Substitutions in a minibinder against a bacterial DUF1934 protein

The target is a bacterial DUF1934 domain-containing protein.

Target sequence: MKNNVLISLTSIQWQEDEKNETELLTKARHIRENGWDIISYEDTSATGFEGSVTTIKVDDCRNASITREGTANSVLSLEIGRKHFCQYGTPYGNLQIGVYTHAIENTLAENGRLYLKYTLDLNSSYLSDNEIIMTVQAQN

Starting binder sequence: NLREQLERAREFAEFVDRLDPDELVEYYDEIQRAIRILLPGAYEPPGPEELRRRARAFRRFLAKRRREVEREERELERQ

A model of the two together, with the target as the first chain:
Amino acid sequence: MKNNVLISLTSIQWQEDEKNETELLTKARHIRENGWDIISYEDTSATGFEGSVTTIKVDDCRNASITREGTANSVLSLEIGRKHFCQYGTPYGNLQIGVYTHAIENTLAENGRLYLKYTLDLNSSYLSDNEIIMTVQAQN
Amino acid sequence: NLREQLERAREFAEFVDRLDPDELVEYYDEIQRAIRILLPGAYEPPGPEELRRRARAFRRFLAKRRREVEREERELERQ
């Protein structure tokens, strides 16, 4: 994978009036193909999934996906106004994670920023409100 | 549908409420792992005591949610 950018990815999670915020700074590859921005980076110990690659794809304002491949594998689909579901097996039974997307603001071409806002639930019970703020800067 | 969503939420809260302390922490940790694997970015795992506190808070939250769900179920039955 040939990196061409440096990204800053801030993740904010709100649960029961508590805020948890993290920041990841890492080298990444950013390309734009067929109306999609595609950003990928190698996971490290800082993400807890070293040996995997995380890929974020986003169109102009309505759809995004977050995929992880390697030592861990997952796909999360984000779509404005439509709830998506993931199933996850545990020793205690299956867990249904619901994702409802409030915002996909893709200004990567204009100012190198991407903003995502969504709500998560577990088995139809509210869990958290989440924001992703990403900035992308050319590495050259 | 709404009835199925309410039933799922109630059953989830009931299940979590029946877990012993060690099972609760283990299940909460599994839930956090399931969420984390889907999401991008850095992650800072809590220490053991903080994880235990969060797991207990999670059970209390679901118990509160269960009471709300039971009220909504009673309202639905009146229809």

All structures and effects on binding here are computed estimates, not measured results.

1. The first mutant combines R33Y and L38I in the binder's second helix. Arg33 only grazes target Tyr88, while Leu38 rests on target Cys86 and Ile97. The predicted effect is stronger binding, and this mutant becomes the working design. Tyr33 lies against target Phe49 and Tyr88, and Ile38 adds target Leu76 to the old contacts. An aromatic ring and a branched aliphatic side chain probably suit this hydrophobic surface, though their contributions cannot be separated.

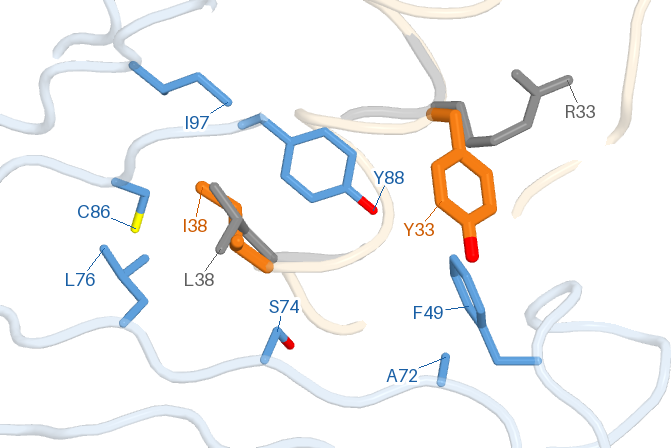
R33Y and L38I near target Phe49, Leu76, Cys86, Tyr88 and Ile97, with old side chains gray, new ones orange and target residues blue. Dashes in these pictures mark polar contacts in a single prediction; the text goes by what most predictions agree on, which may be fewer bonds.

2. R8S alters the first helix, where Arg8 contacts target Asn123 and hydrogen-bonds to Ser124. L19F alters a loop residue touching target Tyr92. With both in place, the binder is predicted to bind less well. Ser8 hydrogen-bonds to the backbone of target Asn123, Phe19 still meets Tyr92, and a salt bridge from binder Lys64 to target Glu16 disappears. Serine may be too short to replace arginine's packing.

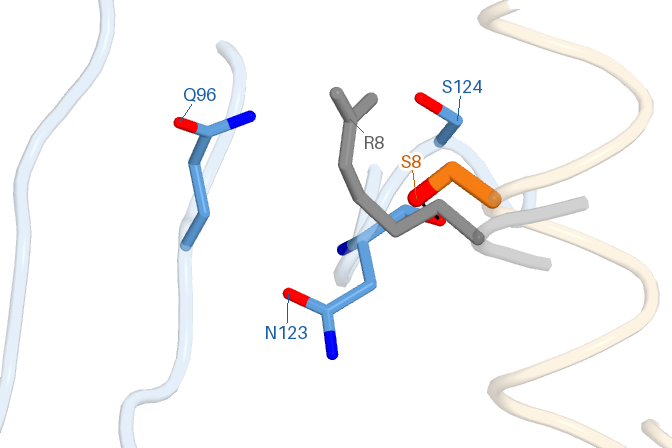
R8S beside target Gln96, Asn123 and Ser124.

3. Next come I31L, Y43R and F58A. Ile31 touches target Leu95 and Leu122, Tyr43 shares a backbone hydrogen bond with target Ala46, and Phe58, in the third helix, covers target Leu122 and Leu127. The predicted affinity trails the working design's by a wide margin. Leu31 trades Leu95 for Leu127, Arg43 loses the backbone bond and touches target Thr22, and Ala58 makes no lasting contact. Stripping a large ring from a leucine patch is one plausible cause.

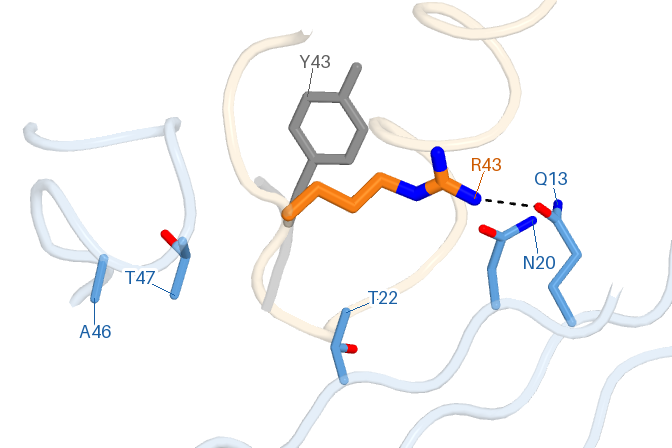
Y43R near target Asn20, Thr22 and Ala46.

4. This mutant carries I37Y, P40L and F61K. Ile37 contacts target Phe49 and Ala72 while its backbone bonds to Arg68 and Ser74. Pro40 nestles among target Leu9, Ile56, Ile66 and Ile132, and Phe61 meets target Glu16, Tyr126 and Leu127. The expected effect is much weaker binding. The mutant cannot be placed reliably on the target, so its contacts are unknown. Extra bulk at 37 or loss of proline's rigidity could be responsible.

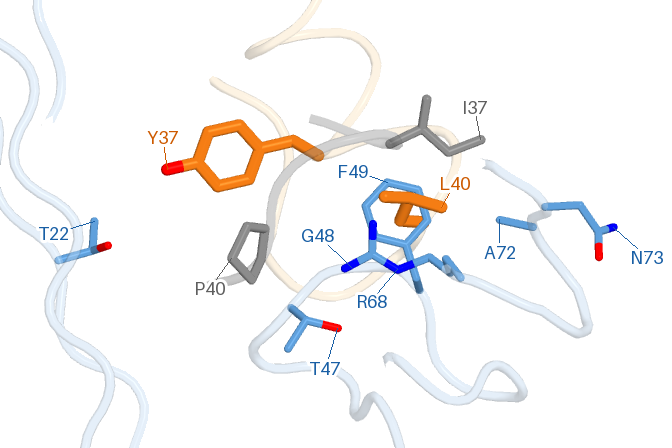
I37Y and P40L, overlaid on the earlier design's pose, near target Thr22, Phe49, Arg68 and Ala72.

5. L19F returns alongside A34E and I37L. Leu19 touches target Tyr92, Ala34 faces target Tyr88, and Ile37 sits against target Phe49 and Ala72. So changed, the binder is expected to bind more weakly. Phe19 retains its partner, Glu34 reaches target Tyr88 and Leu95, and Leu37 keeps the backbone bonds but exchanges Ala72 for Ser74. A carboxylate pressed against hydrophobic side chains may be costly, although Phe19 has now appeared in two less favored mutants.

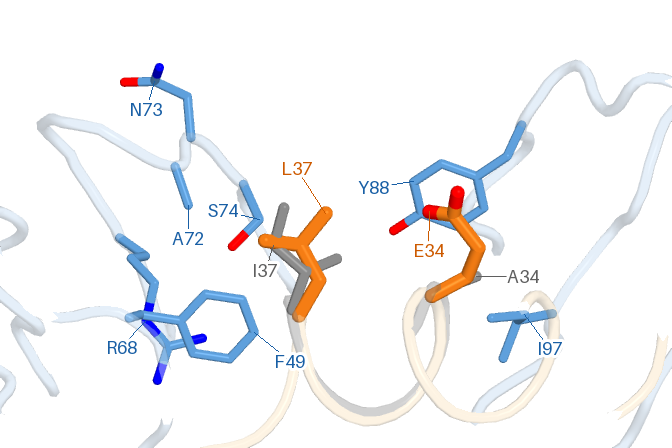
A34E and I37L near target Phe49, Ala72, Ser74 and Tyr88.

6. L39D and R65E introduce acidic side chains. Leu39, in the loop after the second helix, touches target Tyr118 and bonds through its backbone to Arg68; Arg65 leans on target Tyr126. The predicted affinity about equals the working design's, so neither substitution is kept. Asp39 preserves the backbone bond and hydrogen-bonds to target Ser11, perhaps offsetting the lost packing. Glu65 has no persistent partner.

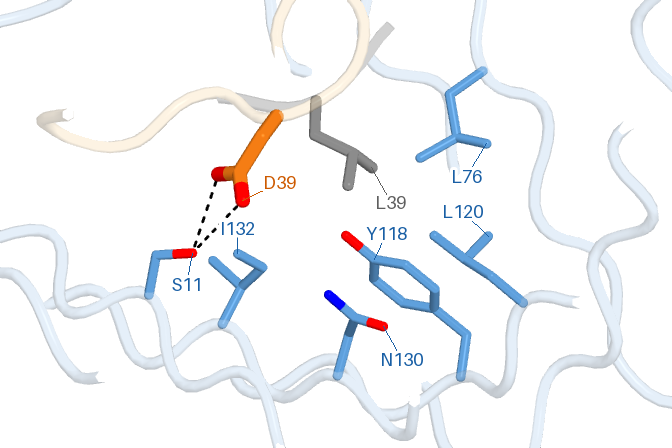
L39D among target Ser11, Tyr118 and Leu120.

7. F15L changes a residue resting on target Tyr92. R36E reverses the charge of one that touches target Phe49 and makes a backbone bond to Arg68. Predicted binding is neither stronger nor weaker. Both new residues keep those contacts, suggesting that neither the ring at 15 nor the positive charge at 36 is essential.

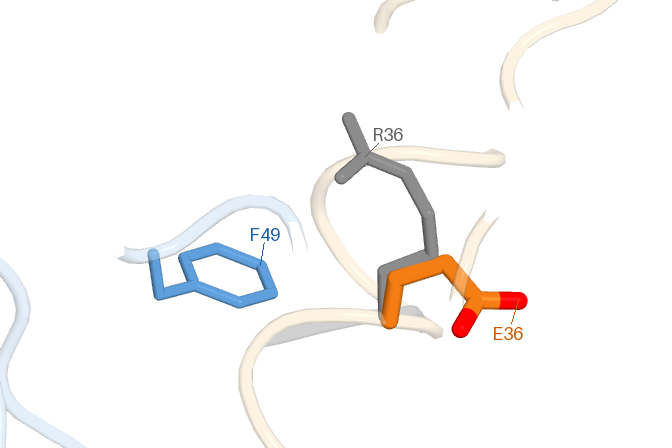
R36E beside target Phe49.

8. R8K, L39Q and L62I are made together. Arg8 engages target Asn123 and Ser124, Leu39 contacts target Tyr118, and Leu62 just brushes target Ser125. With these substitutions, the binder is predicted to bind worse. Gln39 adds a hydrogen bond to Tyr118 and Ile62 stays peripheral, but Lys8 holds neither of arginine's contacts firmly, and binder Ala9 loses target Asn123 and Ser125. Since position 39 tolerated aspartate, a loosened first helix is the more tempting explanation.

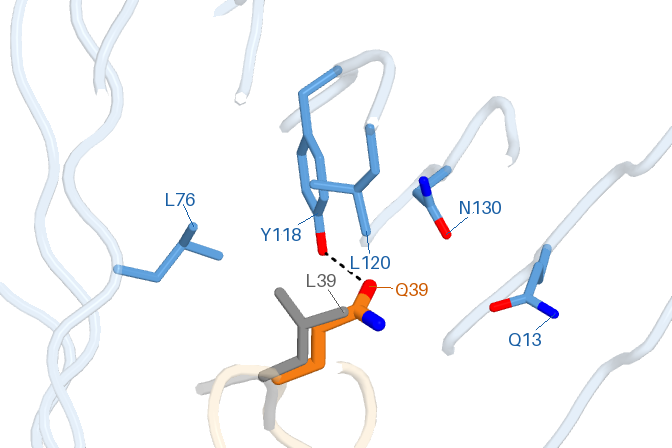
L39Q near target Gln13, Tyr118 and Leu120.

9. E30L, I35G and I37E all fall in the second helix. Glu30 touches target Pro91, Ile35 touches target Leu122, and Ile37 meets target Phe49 and Ala72. The expected affinity falls far below the working design's. Leu30 makes only glancing contact and Gly35 none that lasts, while Glu37 keeps the old contacts and hydrogen-bonds to target Tyr88. Glycine may both leave a cavity and destabilize the helix, and partly burying the new charge could add to the cost.

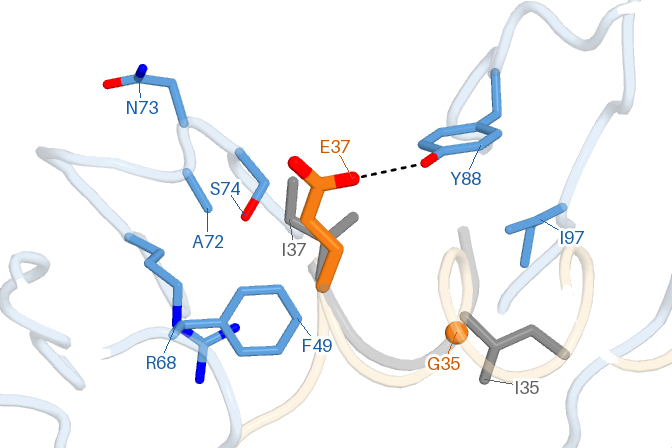
I35G and I37E near target Phe49, Arg68, Ser74 and Tyr88.

10. I38W and L62Y introduce large rings. Ile38 fits against target Leu76, Cys86 and Ile97, whereas Leu62 hardly reaches target Ser125. The modelled effect is a large loss of binding. Trp38 spreads onto target Ser74, Gln87 and Tyr88, and Tyr62 bonds to the backbone of target Tyr126, but binder Arg8 and Ala9 lose contacts with target Asn123. Either ring may force the binder to sit differently, so a broader footprint need not mean a better fit.

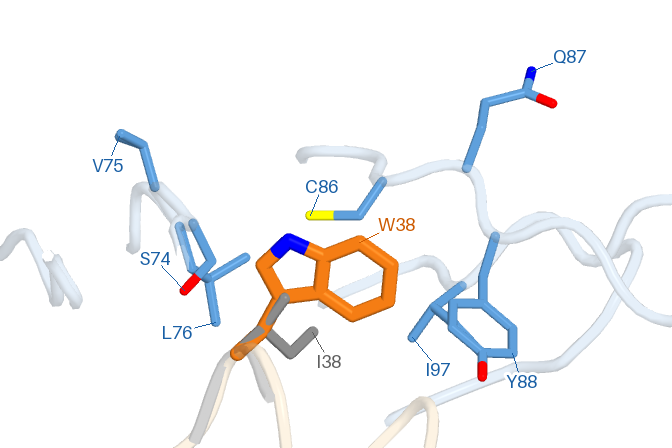
I38W among target Ser74, Leu76, Cys86, Tyr88 and Ile97.

11. I38F revisits that site, with L39M and F61R. Ile38 contacts target Leu76, Cys86 and Ile97; Leu39 contacts target Tyr118; and Phe61 contacts target Glu16, Tyr126 and Leu127. This mutant is expected to bind about as well as the working design. Phe38 shifts from Leu76 toward target Ser74 and Val75, and Met39 picks up target Leu76 and Leu120. Arg61 leaves Tyr126 and Leu127 but hydrogen-bonds to target Gln15. Gains and losses may cancel, and position 38 apparently has room for a smaller ring.

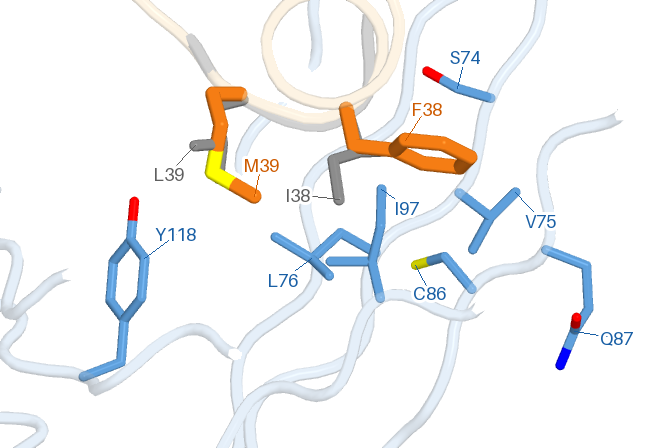
I38F and L39M near target Val75, Leu76, Cys86 and Tyr118.

12. Of E7R, Y27F and E49A, only Y27F alters a steady contact: Tyr27 lies on target Thr90 and Tyr92. The predicted affinity trails the working design's. Phe27 exchanges Thr90 for target Leu95, which binder Phe12 loses, while Arg7 and Ala49 stay off the interface. The contacts give no clear explanation, and the distant charge changes could act on the binder's own fold.

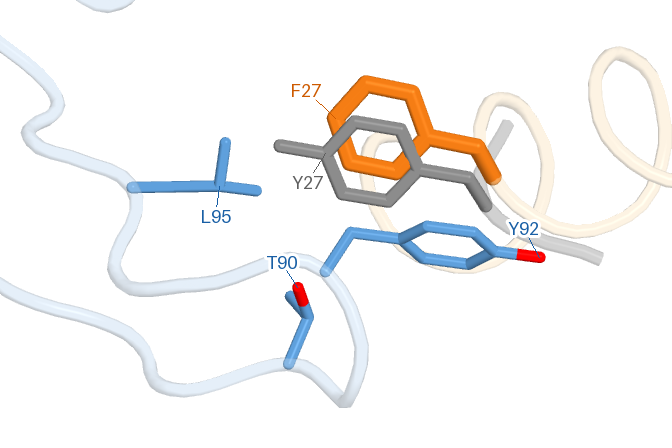
Y27F beside target Thr90, Tyr92 and Leu95.

13. L19S and E23I replace residues that touch target Tyr92, and P40I replaces the proline among target Leu9, Ile56, Ile66 and Ile132. Computed binding becomes much weaker. Ser19 lets go of Tyr92, whereas Ile23 and Ile40 retain their predecessors' partners. Both mutants lacking Pro40 fare very poorly, hinting that its hold on the loop's shape matters beyond hydrophobic contact, though neither isolates it.

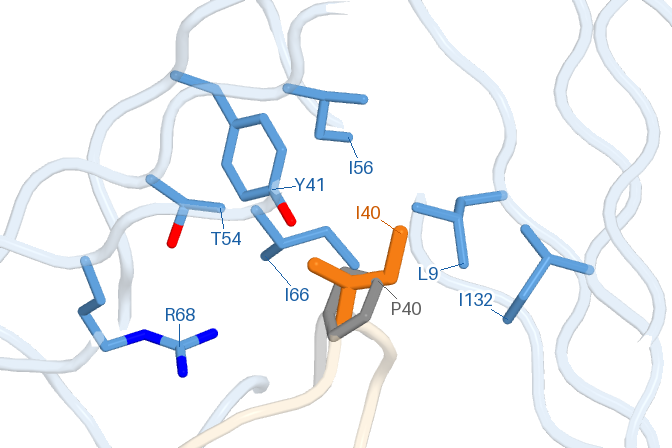
P40I among target Leu9, Ile56, Ile66 and Ile132.

14. G41I is combined with F61R and L62Q. Loop residue Gly41 skims target Leu9, Leu24, Tyr41 and Thr47; Phe61 contacts target Glu16, Tyr126 and Leu127; and Leu62 grazes target Ser125. Thus altered, the binder is predicted to bind less tightly. Ile41 presses on target Thr22, Glu23 and Leu24, Arg61 forms a salt bridge with Glu16, and Gln62 hydrogen-bonds to Ser125. Arg61 was tolerated in mutant 11, so suspicion falls on the other two, particularly a branched residue where the loop may need glycine's flexibility.

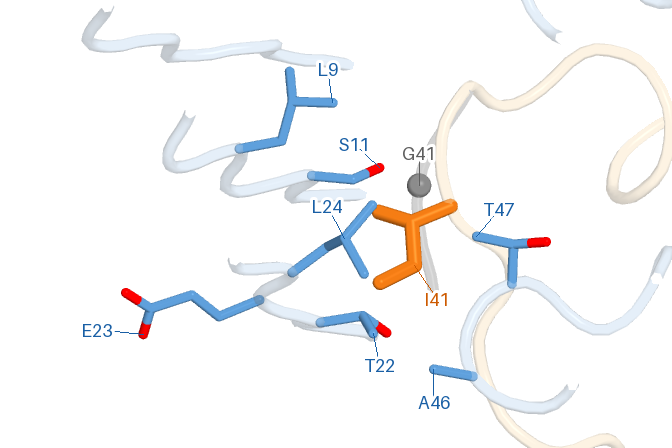
G41I near target Leu9, Thr22, Glu23 and Leu24.

15. F58Y and R65H lie in the third helix, where Phe58 covers target Leu122 and Leu127 and Arg65 touches target Tyr126. The computed affinity roughly matches the working design's. Tyr58 keeps both leucines and bonds to the Tyr126 backbone, while His65 moves to target Ser125. Set beside F58A, this suggests that the ring matters more than an added hydroxyl.

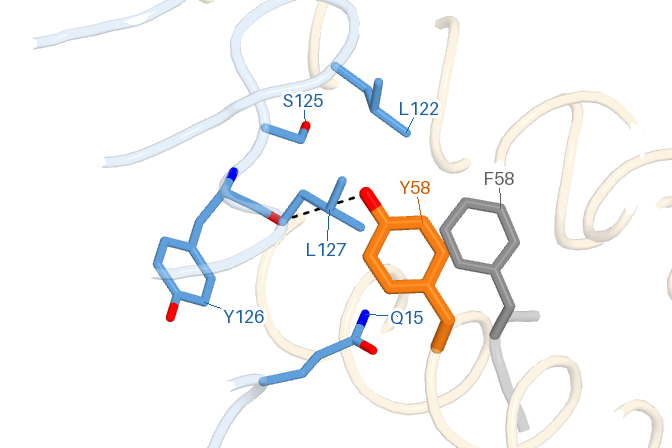
F58Y near target Leu122, Tyr126 and Leu127.

16. A9L enlarges a residue that touches target Ser125 and shares a backbone bond with Asn123. I31V shortens one lying on target Leu95 and Leu122. The predicted effect is weaker binding. Val31 keeps both partners, but Leu9 loses the backbone bond, and binder Arg8 and Phe12 lose packing on Asn123 and Leu95, respectively. Leucine may push the first helix away, or valine may fill its space less well.

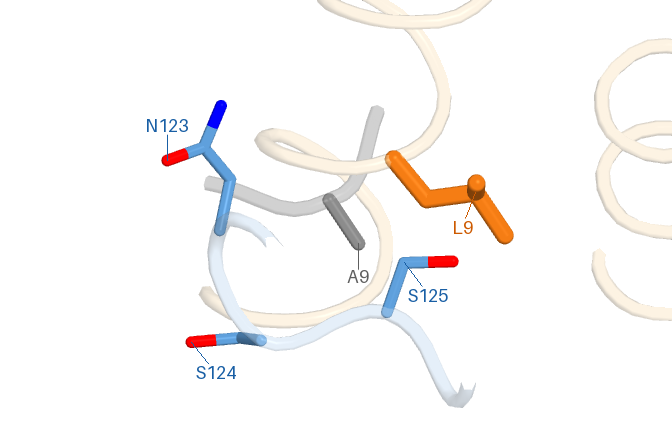
A9L beside target Asn123, Ser124 and Ser125.

17. F12W and I31L accompany I38L, which restores the starting residue. Phe12 contacts target Leu95, Leu122 and Asn123; Ile31 shares those leucines; and Ile38 meets target Leu76, Cys86 and Ile97. With all three in place, the binder is expected to bind worse. Trp12 extends to target Ser125 as binder Ala9 loses it, Leu31 gives up Leu122, and Leu38 keeps isoleucine's partners. Disturbed packing around positions 12 and 31 is a reasonable inference.

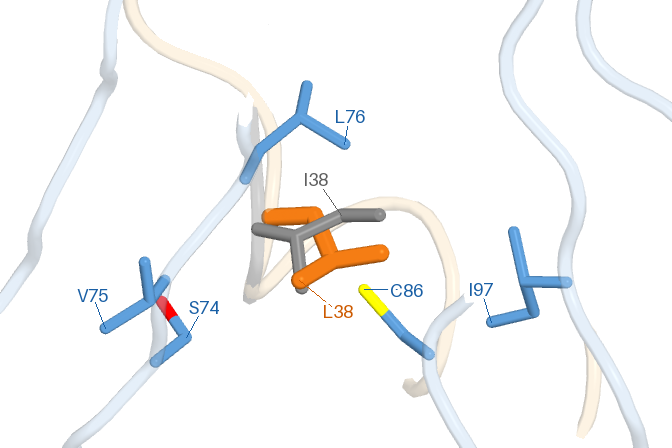
I38L among target Leu76, Cys86 and Ile97.

18. This mutant carries Q5E, I35V and F61Y. Gln5 scarcely reaches target Ser124, Ile35 touches target Leu122, and Phe61 contacts target Glu16, Tyr126 and Leu127. The predicted affinity exceeds the working design's, and all three substitutions are kept. Glu5 remains marginal, Val35 settles on Leu127, and Tyr61 both rests on Tyr126 and hydrogen-bonds to its backbone. Aromatic packing combined with a polar anchor may explain the gain, but no substitution is tested alone.

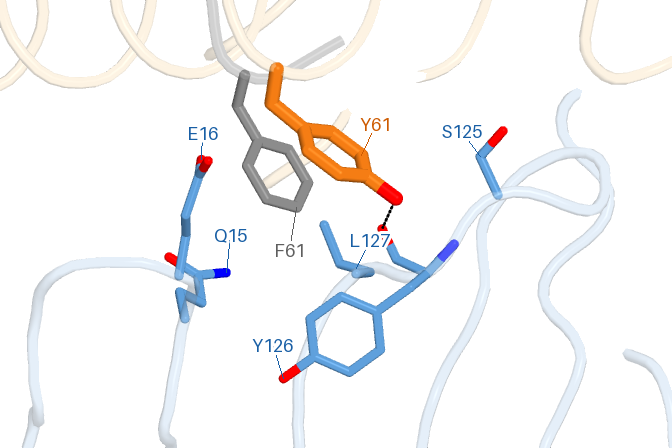
F61Y near target Glu16, Tyr126 and Leu127.

Mutant 18 is the best design overall, carrying Q5E, R33Y, I35V, L38I and F61Y. Its interface is modelled with confidence, and it is predicted to bind more strongly than the starting design.

Final binder sequence: NLREELERAREFAEFVDRLDPDELVEYYDEIQYAVRIILPGAYEPPGPEELRRRARAFRRYLAKRRREVEREERELERQ

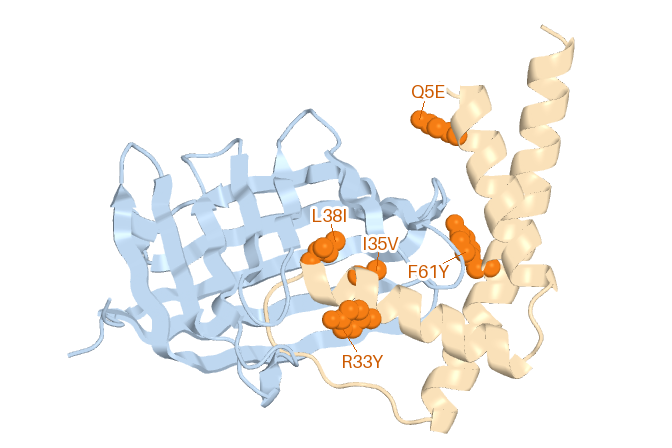
The final complex, with the target pale blue, the binder pale orange and side chains that differ from the start shown as orange spheres.

Against this target, the predictions favor a closely fitted hydrophobic second helix. Binder Tyr33 and Ile37 meet target Phe49, Ala34 faces target Tyr88, Ile31 and Val35 cover target Leu95, Leu122 and Leu127, and Ile38 fits against target Leu76, Cys86 and Ile97. The following loop does best with Pro40 among the target's aliphatic residues and glycine at 41, while its backbone bonds to target Arg68, Tyr41, Thr22 and Ala46. On the flanking helices, the predictions favor arginine at 8 and alanine at 9 beside target Asn123 and Ser124, aromatic rings at 12 and 58 on target Leu122, and tyrosine at 61 against target Tyr126. Binder positions 15, 36, 39 and 65 appear more permissive.

The predictions disfavor replacing Ile31, Ile37 or Pro40, cutting positions 35 or 58 down to glycine or alanine, burying acidic groups at 34 or 37, and adding bulk at 9 or 41 or tryptophan at 38. Because the substitutions are always made in groups, each of these preferences remains an inference.